# Nanobody substitutions against human calsequestrin-2

The target is human calsequestrin-2 (UniProt O14958).

Target sequence: LNFPTYDGKDRVVSLSEKNFKQVLKKYDLLCLYYHEPVSSDKVTQKQFQLKEIVLELVAQVLEHKAIGFVMVDAKKEAKLAKKLGFDEEGSLYILKGDRTIEFDGEFAADVLVEFLLDLIEDPVEIISSKLEVQAFERIEDYIKLIGFFKSEDSEYYKAFEEAAEHFQPYIKFFATFDKGVAKKLSLKMNEVDFYEPFMDEPIAIPNKPYTEEELVEFVKEHQRPTLRRLRPEEMFETWEDDLNGIHIVAFAEKSDPDGYEFLEILKQVARDNTDNPDLSILWIDPDDFPLLVAYWEKTFKIDLFRPQIGVVNVTDADSVWMEIPDDDDLPTAEELEDWIEDVLSGKIN

Starting nanobody, numbered sequentially along the chain: QVQLQESGGGLVQAGGSLRLSCTTSGFTFSRYAFSWFRQAPGEEREFVGAISWSGGSTDYADSVKGRFTISRDNAKNTFYLQMNSLKTEDTAVYYCAASKTIYFGYTPSEYDYWGQGTQVTVSS

This is the structural model for those sequences.
């Protein structure tokens, strides 16, 4: 995706006590940068300027969409910030209708454009044909939910749609009103199935029918899959979600034959160990993070374009990596499981 | 239909404590900011305090600062006003309020939904 050259037009509005009500009413979707005071320090000024340029470019790319772009100085507009209830200076907030989303991903133009485009879509995708069922089944690397409801007017569908809004765009919500589709997916009326990434079988969410709150609580309790893909749009939130101060990290380039095969082995390990609450493997495709490859290779002292699995300490970035010789067969699922057990037991740290 | 209902009012001696509750229905509680107002006889409604949608930002009128605390419980769709060290000047009808926006304000005109009010009477 090639971005246009920034045309120099100022599209990002500085909010104040005088204009915030008018600006907030103007847009159904608003991207708000709640920034730290800009001091005379050159490092802080440069960081602010880079983020401002990213926002201006995103606003230019999306100028034909009904999306507002604004910023608020946390100190200069302290009274406004108090009213809005933002509590993380330096953060980007997305206001969609009455929902407030704290963006905790890579502050990059392409990441933000895709994130915002996903947010303007309906929170629930309706499935009504066999072809759409097949497309749903092919999605394996996201948490996804699917429910069967009588119609769009069902109070249970409305609860499901409200729950979907809470997690949009990170988690995929699907619904069908078609009895044939429901039969193919083995869904009962008002039942919702939860799909963990890379697993063969879904979980039927217990105690149907559900309120919005029950659905939200269930999804929150199941957000750490046994195998999960690190995504640019939520990378910092995912990294903060460690287990006992560590991440088990696997690099597998899906577009490379060896990376593809390694990922398939990781999927098998995850399927065989999904009952282990102490295990969550973080899969990183280096193609998703081209700007971080050099940094990670230097920090971890590994070649990211070969299959890698290791354990990383979240506090100091100390790491230990499994030896996978360059010209040898990939480790078997058993070899990975043995290595993982050594990590979880503390023999490797 | 959006509804707000206050409870917990009553008669209390000066220096005492009361806890008011505002139970809400008909909207998604976690998305909104809430406020308490009060009205003494012959007076206009006055701001008492507010709490943000996140619960992380509160503000209070100077006359109650340090004595009153607002909190919210998203699981119960309820927000509260804990009133300590009550004074006879605190005697009023207390109203809970919500708006269609994520921000809170300091004036009654900024709020779209109101409870019926609950009487608090502080005796000397």

All structures and outcomes described here are computed predictions that have not been checked by experiment.

## 1. T101L, I102R, F104W

All three substitutions lie in the binder's CDR3. Thr101 has no lasting target contact, Ile102 rests against target Leu84 and Leu95, and Phe104 lies on target Lys82 and Lys83, with a backbone hydrogen bond to the latter. The variant scores far below the starting design, which remains the parent sequence. No reliable binding mode emerges, so the responsible change is unclear.

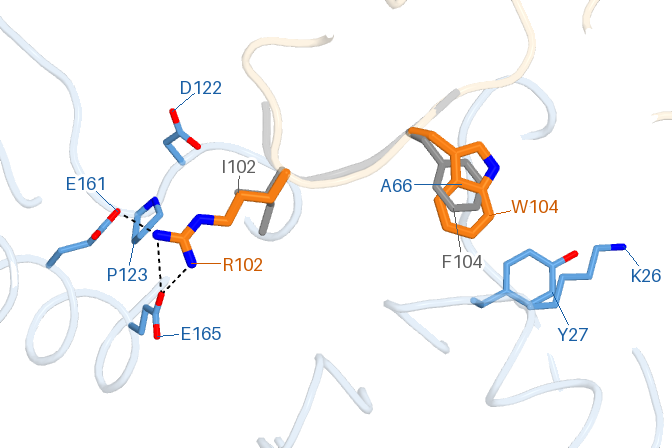
I102R and F104W near target Lys26, Tyr27, Asp122 and Glu165, with the old binder overlaid on the new pose, old side chains in gray, new ones in orange and target residues in blue. Only one of the repeated predictions is pictured each time, with dashes for its possible hydrogen bonds; the description keeps to bonds found in a majority of the models.

## 2. T101L, I102K

Leucine again replaces the non-contacting Thr101, while lysine takes Ile102's place beside the target leucines. This is expected to be a much weaker binder than the parent sequence, and it is dropped. Its placement is uncertain; putting a charge against a hydrophobic patch is one plausible cost.

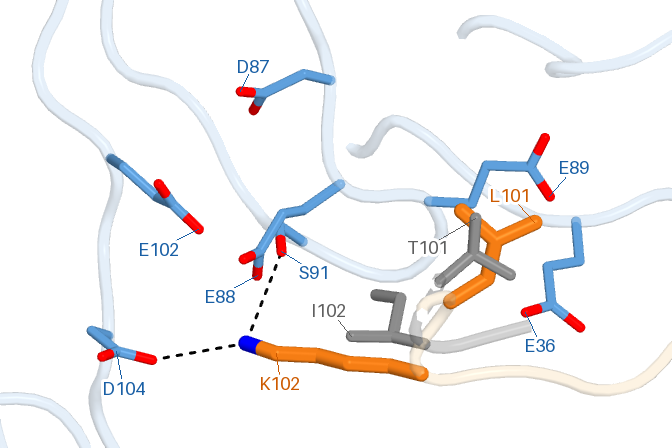
I102K and T101L near target Asp87, Glu88 and Glu89, with the old binder overlaid on the new pose.

## 3. G26R, T101L, I102R

Gly26 in CDR1 changes along with Thr101 and Ile102, of which only the isoleucine steadily touches the target. The combination scores far below the parent sequence and is discarded. The modelled complex is too uncertain to explain the loss.

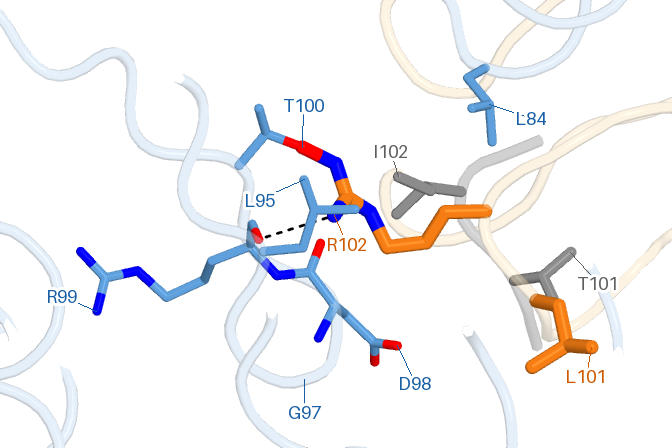
I102R and T101L with target Leu84, Leu95 and Gly97 through Thr100.

## 4. T101Y, I102R

Tyrosine replaces the non-contacting Thr101, and arginine replaces the isoleucine that meets target Leu84 and Leu95. A much weaker binder is expected, so the parent sequence stays. Again there is no dependable pose, and an aromatic neighbor evidently is not enough to support Arg102.

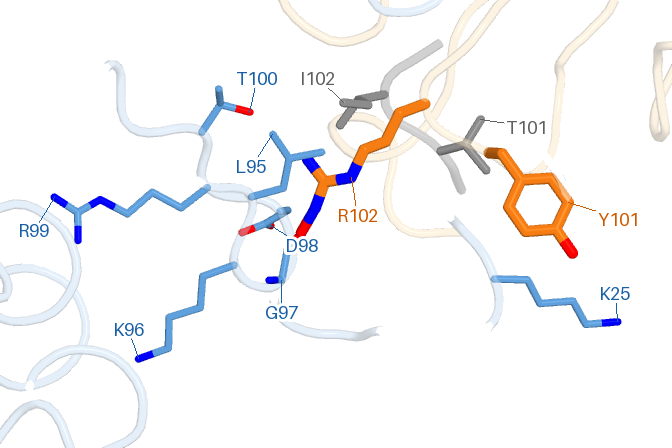
I102R and T101Y with target Lys25 and Leu95 through Thr100.

## 5. Y32R, S52L, D59Y, K100H

These substitutions span all three CDRs. Binder Tyr32 and Lys100 graze target Asp98, Ser52 grazes target Gly85, and Asp59 forms a salt bridge with target Lys82. The variant scores far below the parent sequence and is not kept. It has no trustworthy placement. Removing the Asp59 charge may contribute, but the four effects cannot be separated.

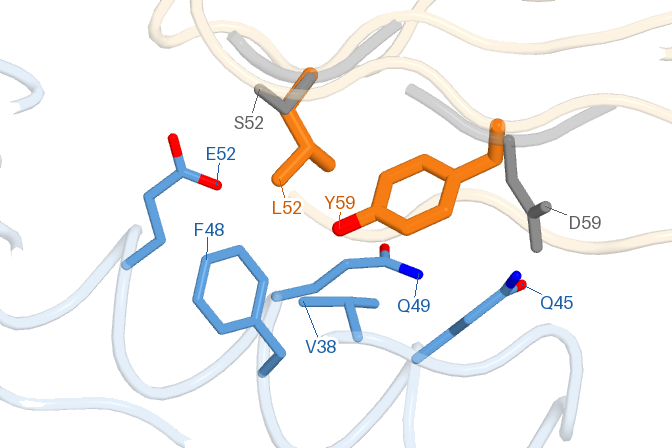
D59Y and S52L near target Gln45, Phe48, Gln49 and Glu52, with the old binder overlaid on the new pose.

## 6. T28K, A61E, T101Y, I102R, G105D

Thr28 in CDR1 brushes target Glu212, and Ile102 sits on the two target leucines. Framework Ala61 and CDR3 Thr101 and Gly105 make no lasting contact. This variant scores above the parent sequence and replaces it.

Lys28 meets target Glu162 and forms a salt bridge with Glu212. Tyr101 leans on target Lys25, while Asp105 pairs with target Lys21 and Lys83. Arg102 lies along target Leu95 and Asp98, hydrogen bonding to the target's Thr100 and the backbone of Gly97 and Arg99. Arginine suits such a boundary, having a nonpolar stem and a tip that donates hydrogen bonds.

Since variant 4 also has Tyr101 and Arg102, the difference comes from among the other three substitutions. The new salt bridges plausibly anchor the binder, though neither is tested alone.

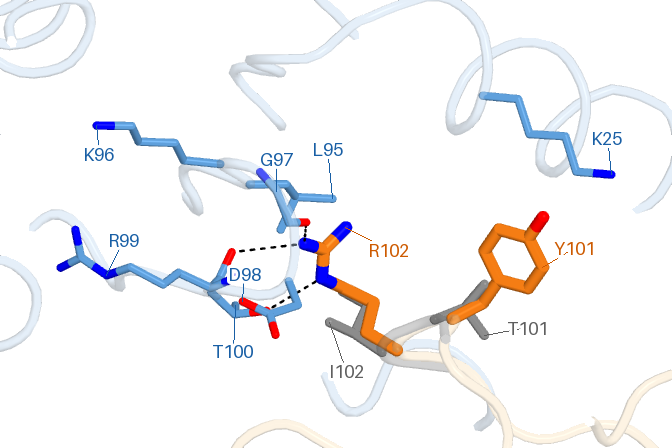
I102R and T101Y beside target Lys25 and Leu95 through Thr100.

## 7. F29L, S54N, G55S, A98K

Ser54 in CDR2 hydrogen bonds to the backbone of target Gly85, while binder Phe29, Gly55 and Ala98 have no steady target partner. The result is expected to be a stronger binder and becomes the parent sequence. Asn54 keeps the backbone bond, and the other three stay out of contact. Binder Tyr32 now presses against target Asp98 and hydrogen bonds to it, suggesting an indirect adjustment of the loops.

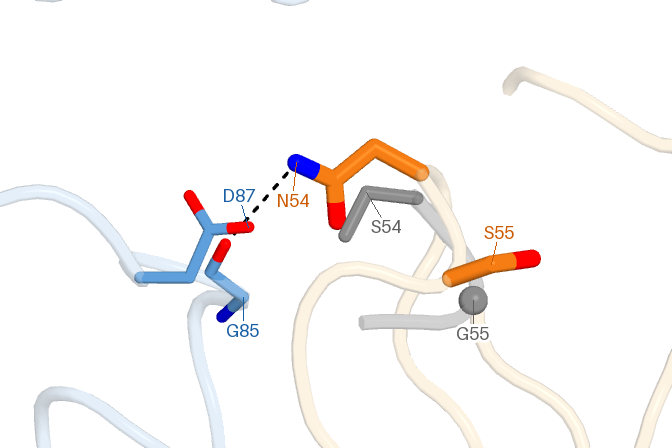
S54N and G55S with target Gly85 and Asp87.

## 8. W53E, G56N, S57Q, R102Y

In CDR2, Trp53 bonds to the target's Leu84 backbone and rests on its Thr100, Gly56 skims target Gly85 and Asp87, and Ser57 bonds to the target's Lys82 backbone. Arg102 holds the target's Gly97 to Thr100 segment. The variant scores below the parent sequence and is dropped.

Asn56 gains contact with target Asp87, and Gln57 with target Gly85 and Phe86, but Glu53 hardly reaches the surface. Tyr102 packs among target Leu24, Leu84 and Leu95 without arginine's hydrogen bonds, and binder Tyr32 loses target Asp98. These losses probably outweigh the added packing.

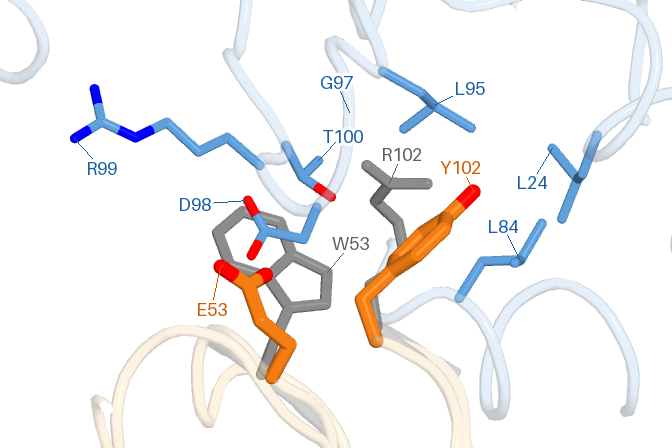
R102Y and W53E with target Leu24, Leu84, Leu95 and Gly97 through Thr100.

## 9. K28N, Y32R, Y106D

In CDR1, Lys28 pairs with target Glu162 and Glu212, and Tyr32 bonds to target Asp98. Tyr106 in CDR3 lies against target Lys83. Replacing all three is expected to give a far weaker binder, and the parent sequence is retained. No convincing pose remains, perhaps because separate anchors are removed together.

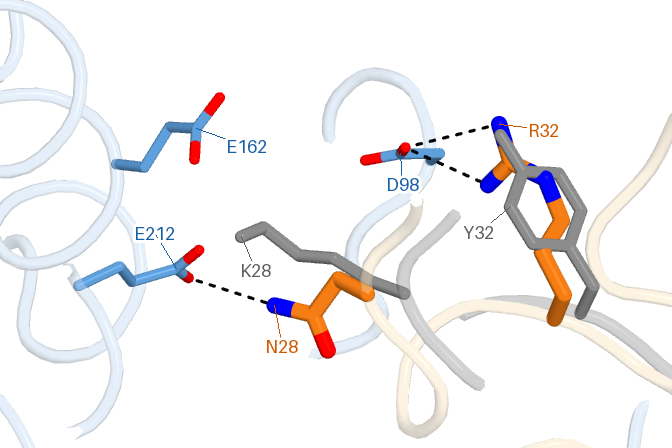
K28N and Y32R with target Asp98, Glu162 and Glu212.

## 10. S30D, N54S, S55G, E61A, K98T

Binder positions 54, 55 and 61 return to their starting residues, alongside changes in CDR1 and CDR3. Of the five, only Asn54 has a steady contact, with the backbone of target Gly85. The variant scores slightly above the parent sequence and is carried forward. Ser54 only brushes target Gly85 and Asp87, and binder Asp105 loses its bridge to target Lys83, so the contacts do not explain the small gain.

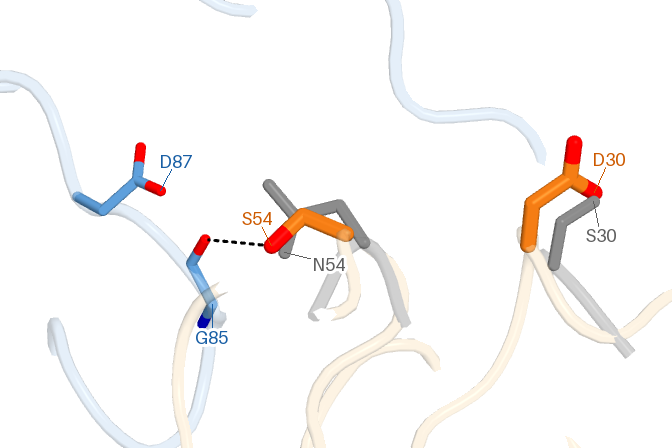
N54S and S30D with target Gly85 and Asp87.

## 11. G56S, S57T, Y101W

In the parent sequence, Gly56 grazes target Asp87, Ser57 rests on target Gly85, and Tyr101 has no lasting contact. The variant scores about level with it and is not adopted. Ser56 hydrogen bonds to target Asp87 and Thr57 to the target's Lys82 backbone. Binder Asp105 regains target Lys83, while Lys28 loses its bridge to target Glu162. The extra hydrogen bonds may merely replace bonds to water.

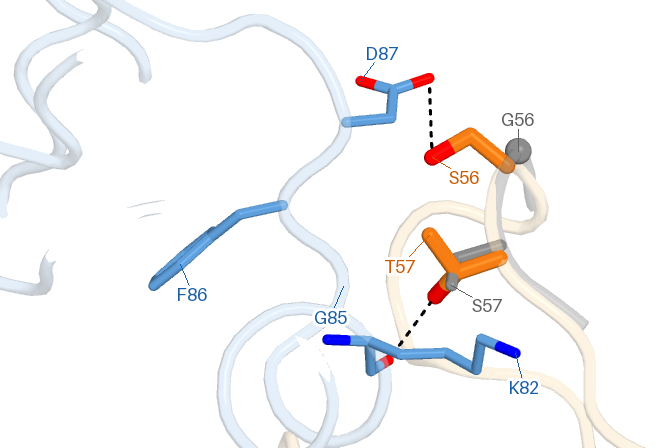
S57T and G56S with target Lys82, Gly85, Phe86 and Asp87.

## 12. K100T

Binder Lys100, in CDR3, makes no steady target contact. With threonine there, the design is expected to be a weaker binder and is set aside. The new threonine also stays out of contact, but binder Lys28 trades target Glu162 for Glu213, Tyr101 reaches target Lys25, and Asp105 pairs with target Lys83. The lysine may matter through loop shape or longer-range attraction to this acidic target.

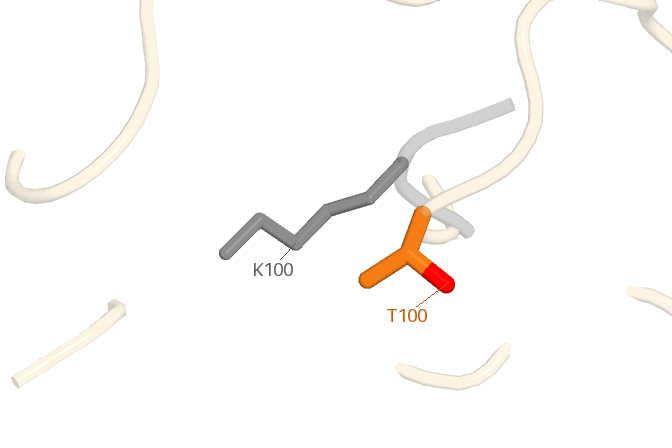
K100T, with no target residue close enough to draw.

## 13. T98K, S99N, K100R

Three consecutive CDR3 residues change, none with a lasting target contact. The variant scores about the same as the parent sequence, which stays. The replacements gain no contacts either, and their effects could be individually small or could cancel.

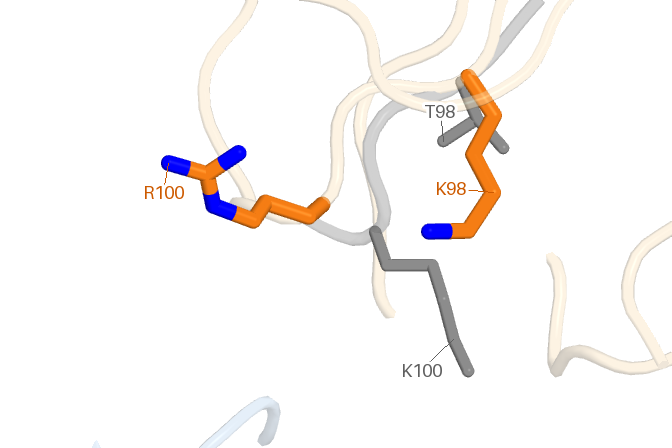
K100R and T98K, with no target residue near enough to show.

## 14. T98K

The non-contacting Thr98 at the base of CDR3 now changes alone. The variant scores above the parent sequence and takes its place. Lys98 has no steady target partner, but binder Asp105 recovers its salt bridge to target Lys83. That bridge also returns in variants 11 and 12 without benefit, so loop conformation or overall charge may be involved. By comparison, S99N and K100R together appear to cancel this gain in variant 13.

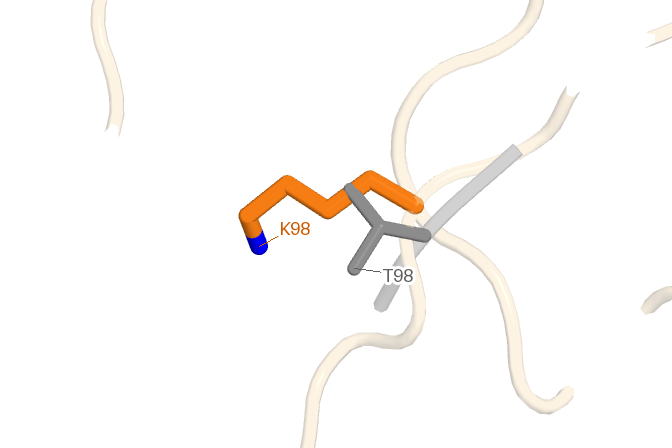
T98K, with no target residue within drawing range.

## 15. D59E

Asp59 in CDR2 lies against target Lys82 and forms a salt bridge with it. The longer acid is expected to bind about equally well and is not kept. Glu59 preserves the bridge, suggesting that charge matters more than length here. Binder Trp53 and Thr58 gain contacts, while Ser54 and Ser57 lose their bonds to the target backbone.

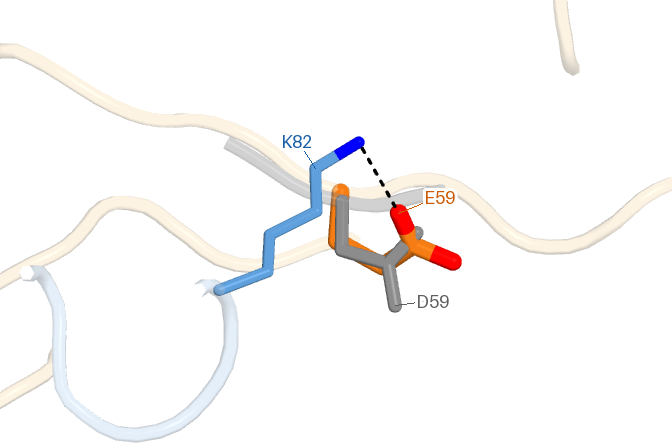
D59E with target Lys82.

## 16. K28R, K100T

Binder Lys28 pairs with target Glu212, while Lys100 has no steady partner. This variant scores slightly below the parent sequence and is dropped. Arg28 keeps the salt bridge, but binder Asp59 loses its own to target Lys82, despite added packing elsewhere. The decline fits the cost of K100T in variant 12.

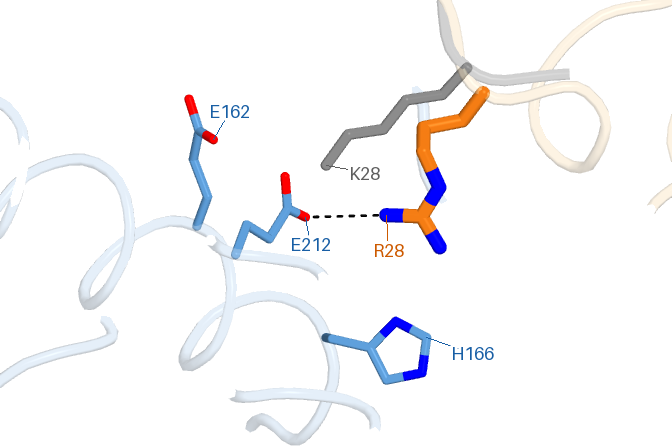
K28R with target Glu162, His166 and Glu212.

## Final design

Variant 14 is the best overall and scores far above the start, with a confidently predicted interface. It carries T28K, F29L, S30D, A98K, T101Y, I102R and G105D.

Final sequence: QVQLQESGGGLVQAGGSLRLSCTTSGFKLDRYAFSWFRQAPGEEREFVGAISWSGGSTDYADSVKGRFTISRDNAKNTFYLQMNSLKTEDTAVYYCAKSKYRYFDYTPSEYDYWGQGTQVTVSS

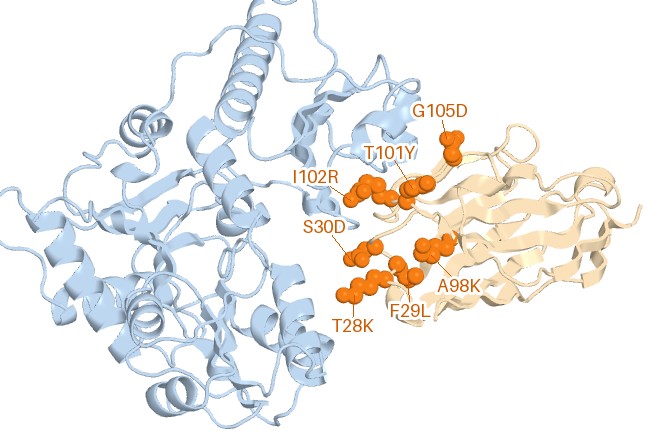
The final complex, with the target in pale blue, the binder in pale orange and side chains that differ from the start as orange spheres.

## What the predictions favor

The predictions favor an aromatic CDR3 flanked by acids. Binder Tyr103 covers the target's helical patch around Phe20, Leu24 and Leu84, while Phe104 and Tyr106 lie along nearby target lysines. Their charges are matched by Asp or Glu at binder position 59 for target Lys82, Asp105 for target Lys21 and Lys83, and Glu110 for target Lys21.

Around target Asp98, the preferred binder residues are Arg31, Tyr32 and Arg102, although Arg102 fares well only in designs that also have Asp105 and a positive residue at position 28, facing target Glu212. In CDR2, Trp53 and small polar residues at 54 and 57 bond to the target backbone. Lysine is favored over threonine at binder positions 98 and 100, even without direct contact.

The predictions argue against K100T and against charging position 102 without supporting changes. Combinations that remove binder Tyr32, Trp53, Tyr106 or the acid at 59 also score lower, though the individual costs remain unresolved.